Changing a minibinder against a DsrE family protein

The target was a DsrE family protein from a Myxococcales bacterium.

Target sequence: MQEPELQIVLLSGPEDIQRATFGMASALAAASSGITVAVVLSMRGAYWAAPHASQGTSVPEFPTVETLMHELHALDVPILACSSCVDNYCPSPVNGDGLRTLRSGVERVGLGLVAIRMASARTIVC

Starting binder: MSESERRRRRRRRRGRQVIFVKALKGGEPIWRFIRAASLEEALAELRRQGINSPRAERKVRRAFSQ

This is the structural model for those sequences.
Amino acid sequence: MQEPELQIVLLSGPEDIQRATFGMASALAAASSGITVAVVLSMRGAYWAAPHASQGTSVPEFPTVETLMHELHALDVPILACSSCVDNYCPSPVNGDGLRTLRSGVERVGLGLVAIRMASARTIVC
Amino acid sequence: MSESERRRRRRRRRGRQVIFVKALKGGEPIWRFIRAASLEEALAELRRQGINSPRAERKVRRAFSQ
């Protein structure tokens, strides 16, 4: 299990598109430079775990959060979503196993792992 | 993909920045990602991706200017 050099914890959903965009774009820029990155979607940030997470206003000159997530996945950057936060904030349908459907490449995580990584990795909260 | 293969890919990316540019695919704007450590590399990457937009070229030139 590879520990990240940089953990980006995204608390912002579409209601704070600047923070959400900055978090995802910074994760992508870091990964593009060869830094080992993990992204954690928590609180309202779990919104982005939905398969189709639309946004209203976009930040000028930046791709959408969904576009950034797609590229992060292509670079094998893990994107993890807090399980309880998905239940409360992810606007996706509940499937046959009682769990909300998540975007391809997003995995569920417990807060415990995130907290351990806050103590051992550079962590940015957006 | 194996963990050692992922490490090798990260090493190859070292020192690059990413520039977000728009291109057209079938008339629709799409985002493209230009990864390069120098202006010359960025311009080559634009050509490789078939991006002929003057706006994209200006953007990569700005990214490598002081």

None of these binders was made or tested, and all structures and binding effects are predictions.

The first design changed binder Arg10 to Gln and Phe20 to Leu, a probable impairment of predicted binding. Arg10, in the first helix, had hydrogen-bonded to target Thr36. Phe20, in the first strand, had rested against target Ala25, Leu28, Phe62 and Pro63. The variant could not be placed reliably, and either change could have been responsible.

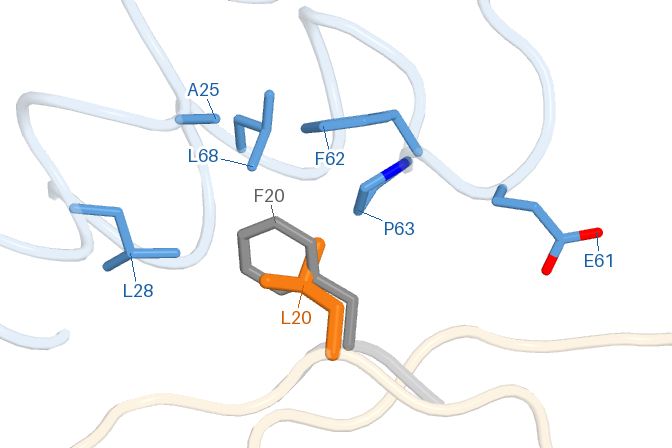
Binder Phe20 to Leu near target Leu28, Phe62 and Pro63, with the old side chain gray, the new one orange and target residues blue. Here and below, any dashes link polar atoms that lie close in one sampled model; the description keeps to bonds found in a majority of the models.

Relative to the parent sequence, changing Val18 to Thr made a poorer predicted binder, with an uncertain pose. This first-strand valine had touched target Ala29 and Ser32. Threonine has a similar shape but replaces a methyl with a hydroxyl, which may be costly to bury against alanine.

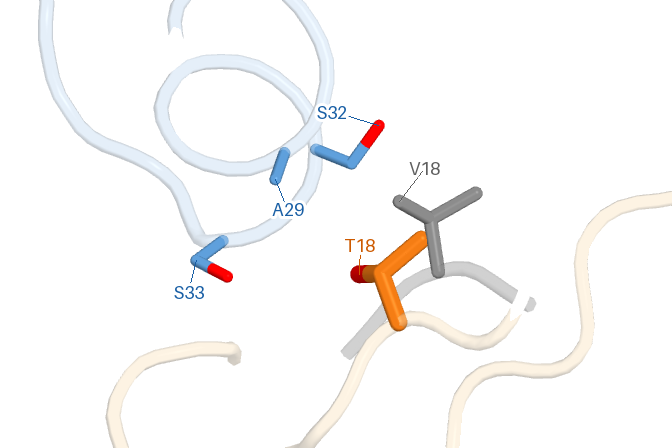
Binder Val18 to Thr near target Ala29, Ser32 and Ser33.

The Arg16 to Lys variant was a far stronger predicted binder and became the parent sequence. Both residues, in the loop after the binder's first helix, hydrogen-bonded to target Ser33 through their backbone, and both are positively charged. The contacts did not explain the gain.

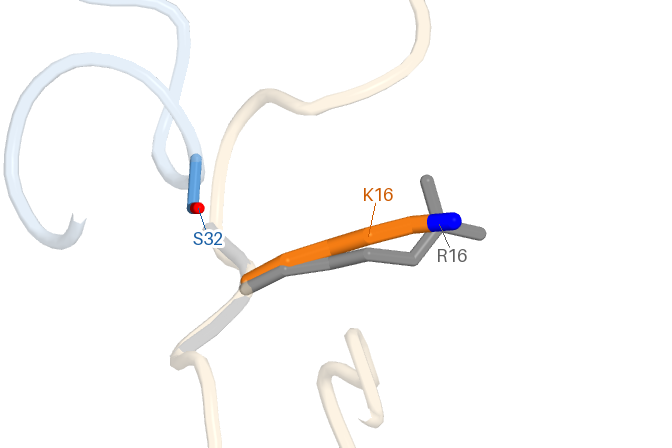
Binder Arg16 to Lys near target Ser32.

A design changing Arg13 to Met underperformed the parent sequence in modelled binding. This first-helix position still touched target Ser32 and Leu75, but lost its hydrogen bond to the backbone of target Ala31, which methionine's side chain cannot donate. That loss may have contributed, although contacts also shifted elsewhere.

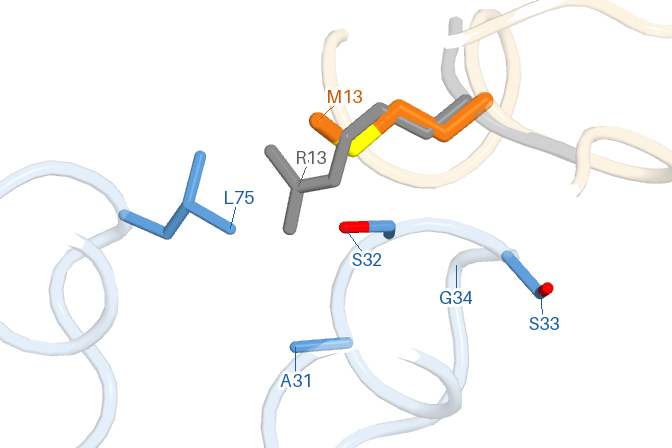
Binder Arg13 to Met near target Ala31, Ser32 and Leu75.

According to the model, changing Phe20 to Glu likely diminished binding greatly. No dependable pose emerged. The binder's ring had covered a nonpolar target patch, where a carboxylate would presumably give up water without finding a partner, and would also lie near the like charge of target Glu61.

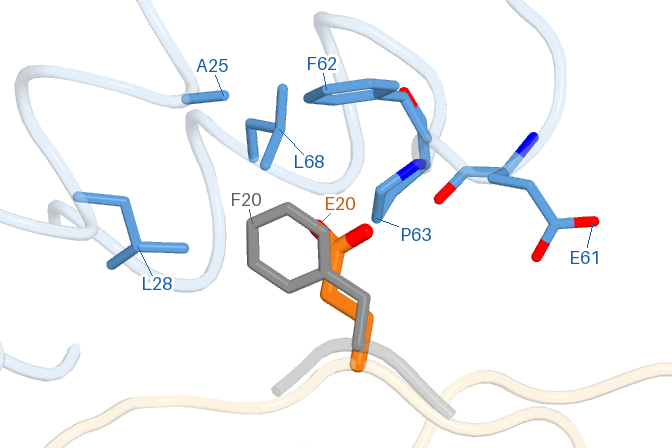
Binder Phe20 to Glu, overlaid on the earlier pose, near target Leu28, Glu61, Phe62 and Pro63.

Next came Phe33 to His with Arg55 to Leu, a probable large impairment of predicted binding. Phe33, in the binder's second strand, had lain against target Leu28, Pro63, Thr67 and Glu71. Arg55, in the third helix, had formed a salt bridge with target Glu61. A more polar ring or the missing charge could each explain why the variant found no reliable position.

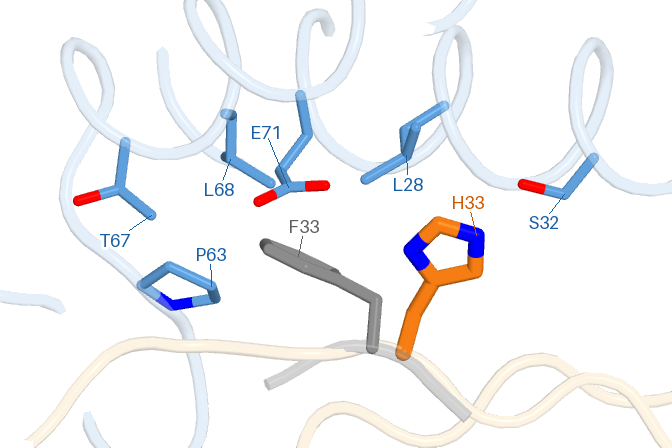
Binder Phe33 to His near target Leu28, Pro63, Thr67 and Glu71.

Relative to the parent sequence, changing Arg9 to Lys, Phe33 to Met and Arg55 to Lys made a far poorer predicted binder, with no trustworthy pose. Binder Arg9, in the first helix, had paired with target Asp76, and Arg55 with target Glu61. Charge and nonpolar character were preserved, so shape may have mattered, whether arginine's broad tip or phenylalanine's flat ring.

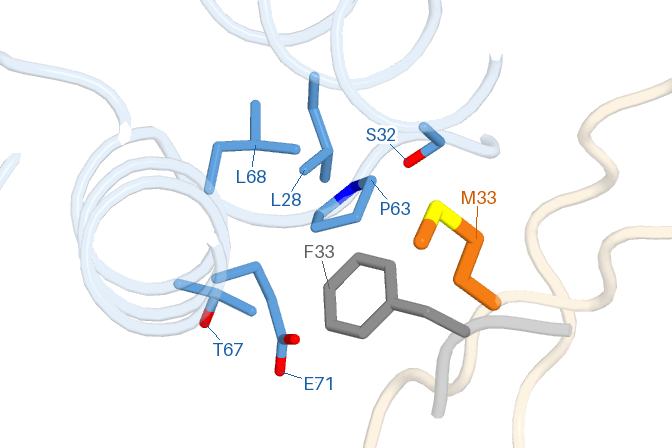
Binder Phe33 to Met near target Leu28, Pro63, Thr67 and Glu71.

The variant combining Arg10 to Ser, Lys16 to His and Arg35 to Gln was a much weaker predicted binder. Its placement was uncertain. In the parent sequence, Arg10 and Lys16 had hydrogen-bonded to target Thr36 and Ser33, respectively. Arg35, in the second strand, had bonded to target Ser32 and formed a salt bridge with target Glu71, which neutral glutamine cannot do. The changes' separate effects were unknown.

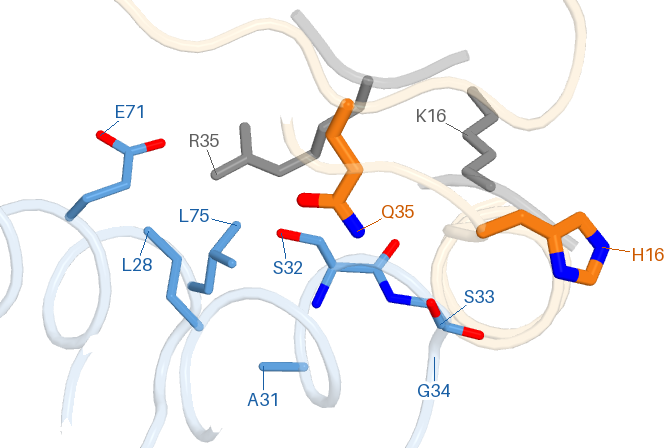
Binder Arg35 to Gln and Lys16 to His, overlaid on the earlier pose, near target Ser32, Ser33 and Glu71.

A design changing Arg13 to Leu and Phe20 to Trp outperformed the parent sequence in modelled binding and replaced it. Binder Leu13 kept only the contact with target Ser32. Trp20 covered the same patch as phenylalanine and added a hydrogen bond to the backbone of target Glu61, something its ring NH makes possible. That bond was a plausible benefit, but this design could not separate the two changes.

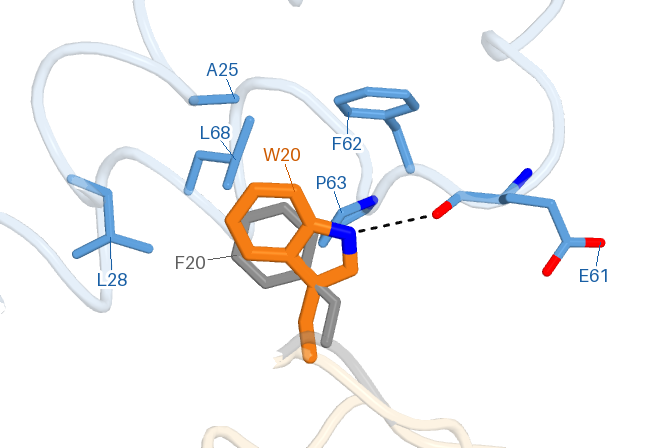
Binder Phe20 to Trp near target Ala25, Leu28, Glu61, Phe62 and Pro63.

In the model, changing Leu13 to Phe likely diminished binding sharply. The position lost its hold on target Ser32, and binder Arg9 and Lys16 lost hydrogen bonds to target Leu75 and Ser33, respectively. The rigid ring may have fitted poorly enough to displace this part of the binder.

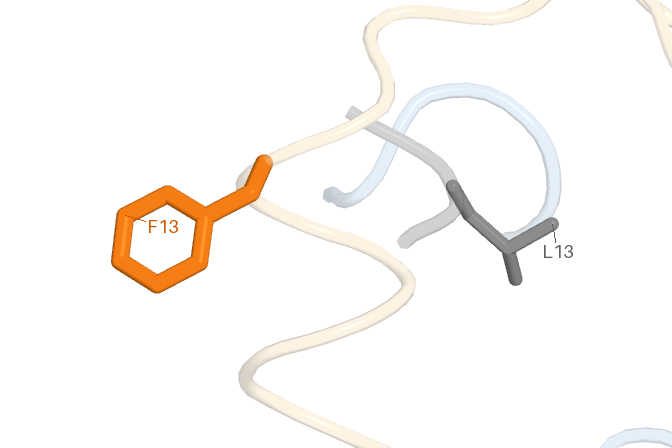
Binder Leu13 to Phe, with the old binder overlaid on the new pose and no target residue close enough to draw.

Changing Arg6 to Gln, Arg9 to Ile and Leu13 to Phe was a probable large impairment of predicted binding. These first-helix residues had, respectively, grazed target Asp76, hydrogen-bonded to the target backbone at Ala74 and Leu75, and touched target Ser32. None of the replacements held a lasting contact, and binder Arg10 left target Thr36. Phe13 had already done badly alone, so little could be inferred about the others.

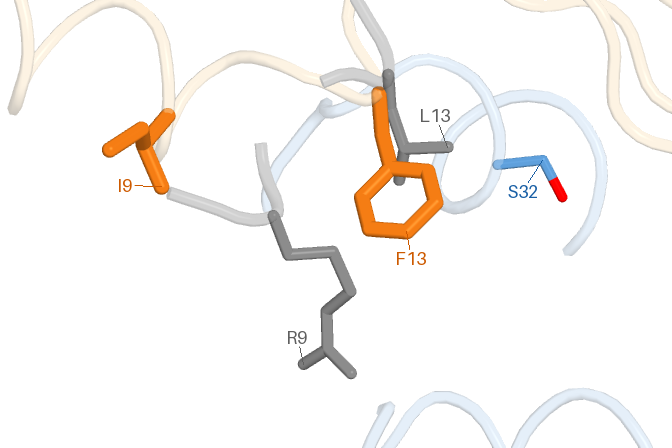
Binder Arg9 to Ile and Leu13 to Phe near target Ser32, with the old binder overlaid on the new pose.

Compared with the parent sequence, changing Leu13 to Gly and Arg35 to Asp made a far poorer predicted binder, without a settled pose. Glycine removed the side chain touching target Ser32 and tends to destabilize helices. Aspartate put a negative charge where arginine had paired with target Glu71. Either could have done the damage.

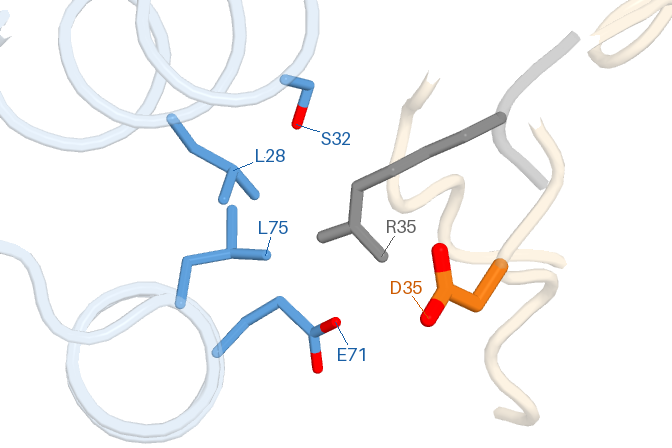
Binder Arg35 to Asp, overlaid on the earlier pose, near target Ser32, Glu71 and Leu75.

The variant with Arg9 to Gln, Val18 to Leu and Pro29 to Met was a stronger predicted binder and became the parent sequence. Binder Gln9 kept a hydrogen bond to the backbone of target Leu75, an interaction that needs no charge. The longer Leu18 reached target Leu28 as well as Ala29 and Ser32. Binder position 29, in the second strand, had no lasting target contact before or after. Fuller nonpolar packing may have helped, though no change was isolated.

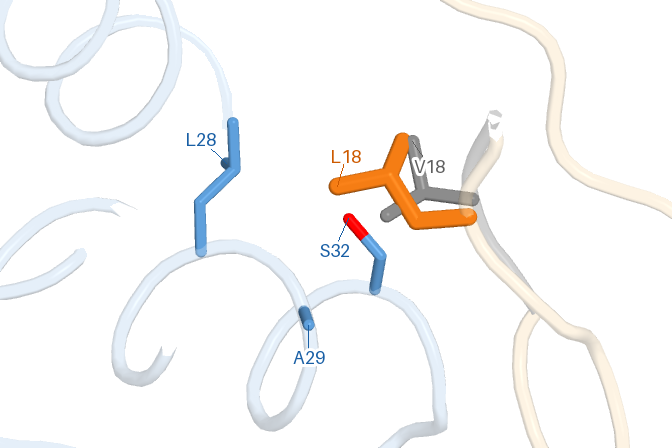
Binder Val18 to Leu near target Leu28, Ala29 and Ser32.

A design changing Glu3 to Gln roughly matched the parent sequence in modelled binding and was not kept. Early in the binder's first helix, glutamate had only brushed target Met1 and Gln2, and glutamine brushed just Gln2. Charge apparently mattered little at this edge.

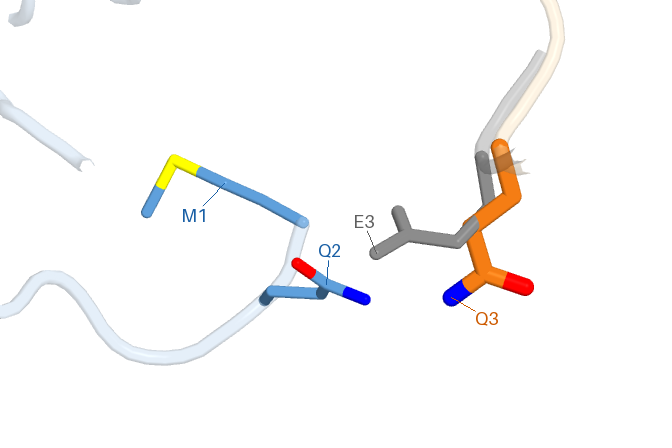
Binder Glu3 to Gln near target Met1 and Gln2.

By the model's account, changing Arg6 to Lys, Trp31 to Phe and Phe33 to Asp likely diminished binding greatly. Binder Lys6 preserved a salt bridge with target Asp76. Phe31, in the second strand, still touched target Glu61, Phe62 and Pro63 but lost Thr67. Binder Asp33 gave up the ring's packing and brought like charge close to target Glu71, making it the likeliest, though unproven, cause.

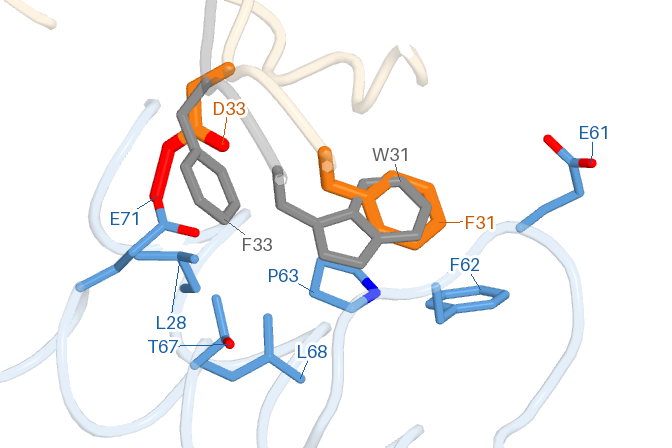
Binder Trp31 to Phe and Phe33 to Asp near target Phe62, Pro63, Thr67 and Glu71.

Changing Gln9 to Arg, Leu13 to Arg and Trp20 to Leu was a probable large impairment of predicted binding. Binder Arg9 paired with target Asp76 while Arg6 lost that partner, and Arg13 regained the bond to the backbone of target Ala31. Binder Leu20 touched only target Pro63, losing Ala25, Phe62 and the bond to Glu61. The polar gains may not have repaid the loss of the ring.

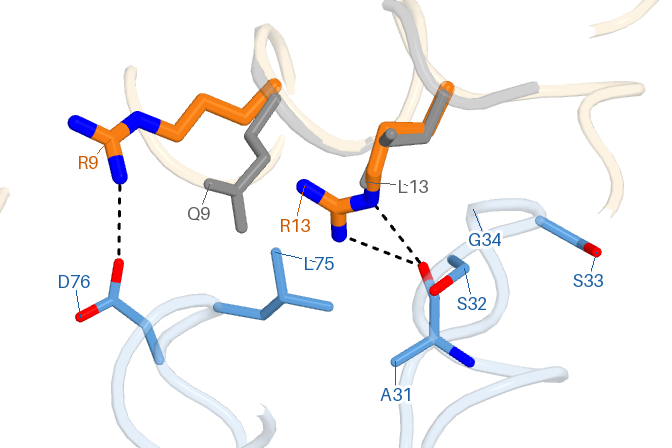
Binder Leu13 to Arg and Gln9 to Arg near target Ala31, Ser32, Leu75 and Asp76.

Relative to the parent sequence, changing Arg10 to Trp made a poorer predicted binder. The arginine had lain along the target loop at Gly34 and Thr36, hydrogen-bonding to the latter, whereas tryptophan merely skimmed Gly34. This loop seemed to suit a long, flexible donor better than a bulky ring.

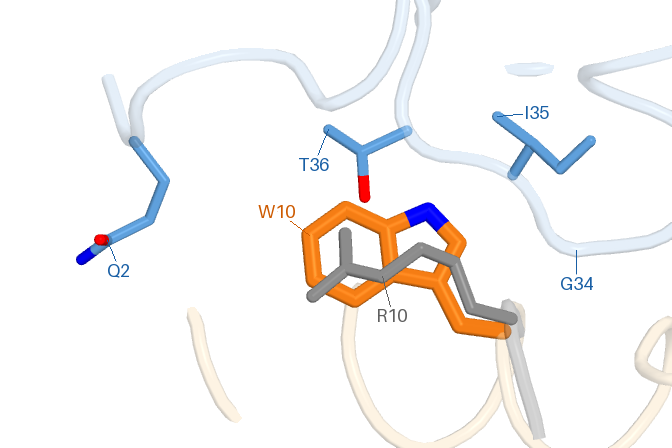
Binder Arg10 to Trp near target Gly34 and Thr36.

The Trp20 to Phe variant was a weaker predicted binder than the parent sequence. Phenylalanine kept the contacts with target Ala25, Phe62 and Pro63 and added Leu68, while binder Lys59 regained a salt bridge with target Glu61. The hydrogen bond to that glutamate's backbone disappeared, however. This single change supported tryptophan here, plausibly because of that bond.

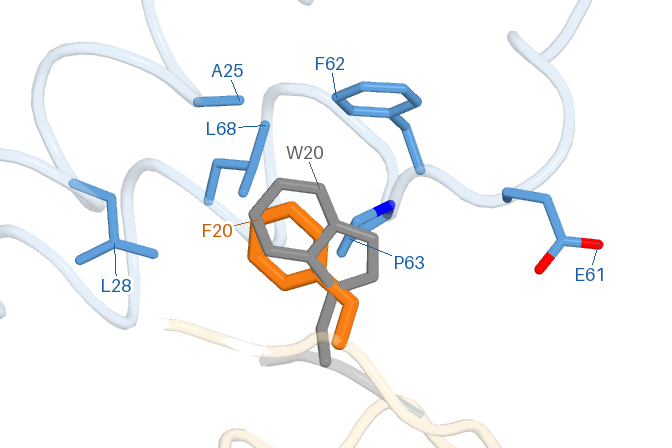
Binder Trp20 to Phe near target Ala25, Glu61, Phe62, Pro63 and Leu68.

The best design overall carried Arg9 to Gln, Arg13 to Leu, Arg16 to Lys, Val18 to Leu, Phe20 to Trp and Pro29 to Met. It had a confidently modelled interface and was predicted to bind far better than the starting binder.

Final binder: MSESERRRQRRRLRGKQLIWVKALKGGEMIWRFIRAASLEEALAELRRQGINSPRAERKVRRAFSQ

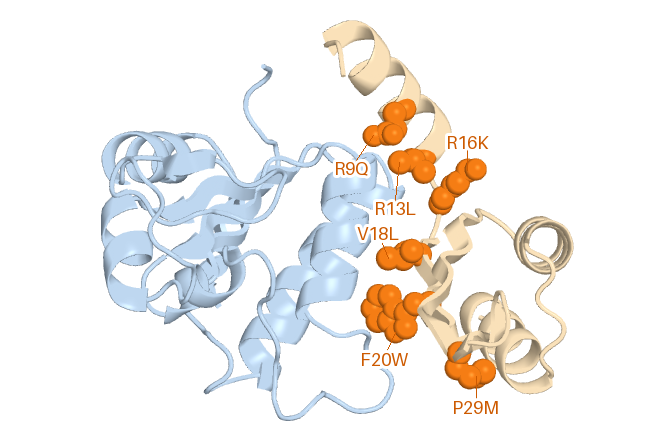
The final complex, with the target pale blue, the binder pale orange and the changed side chains as orange spheres.

The predictions favored nonpolar strand residues over the target surface formed by Ala25, Leu28, Ala29, Phe62 and Pro63. On the binder, that meant Leu18, Trp31, Phe33 and above all Trp20, which both packed and hydrogen-bonded. Around them, they favored binder Arg10 at target Thr36, Gln9 at target Leu75, Lys16 in the loop, and positive charges at binder positions 6, 35 and 55 facing target Asp76, Glu71 and Glu61, respectively. Several of these preferences rested only on combined changes. The predictions argued against threonine at binder position 18, large rings at 10 or 13, shrinking the ring at 20, and acidic side chains at 20 and probably at 33 and 35.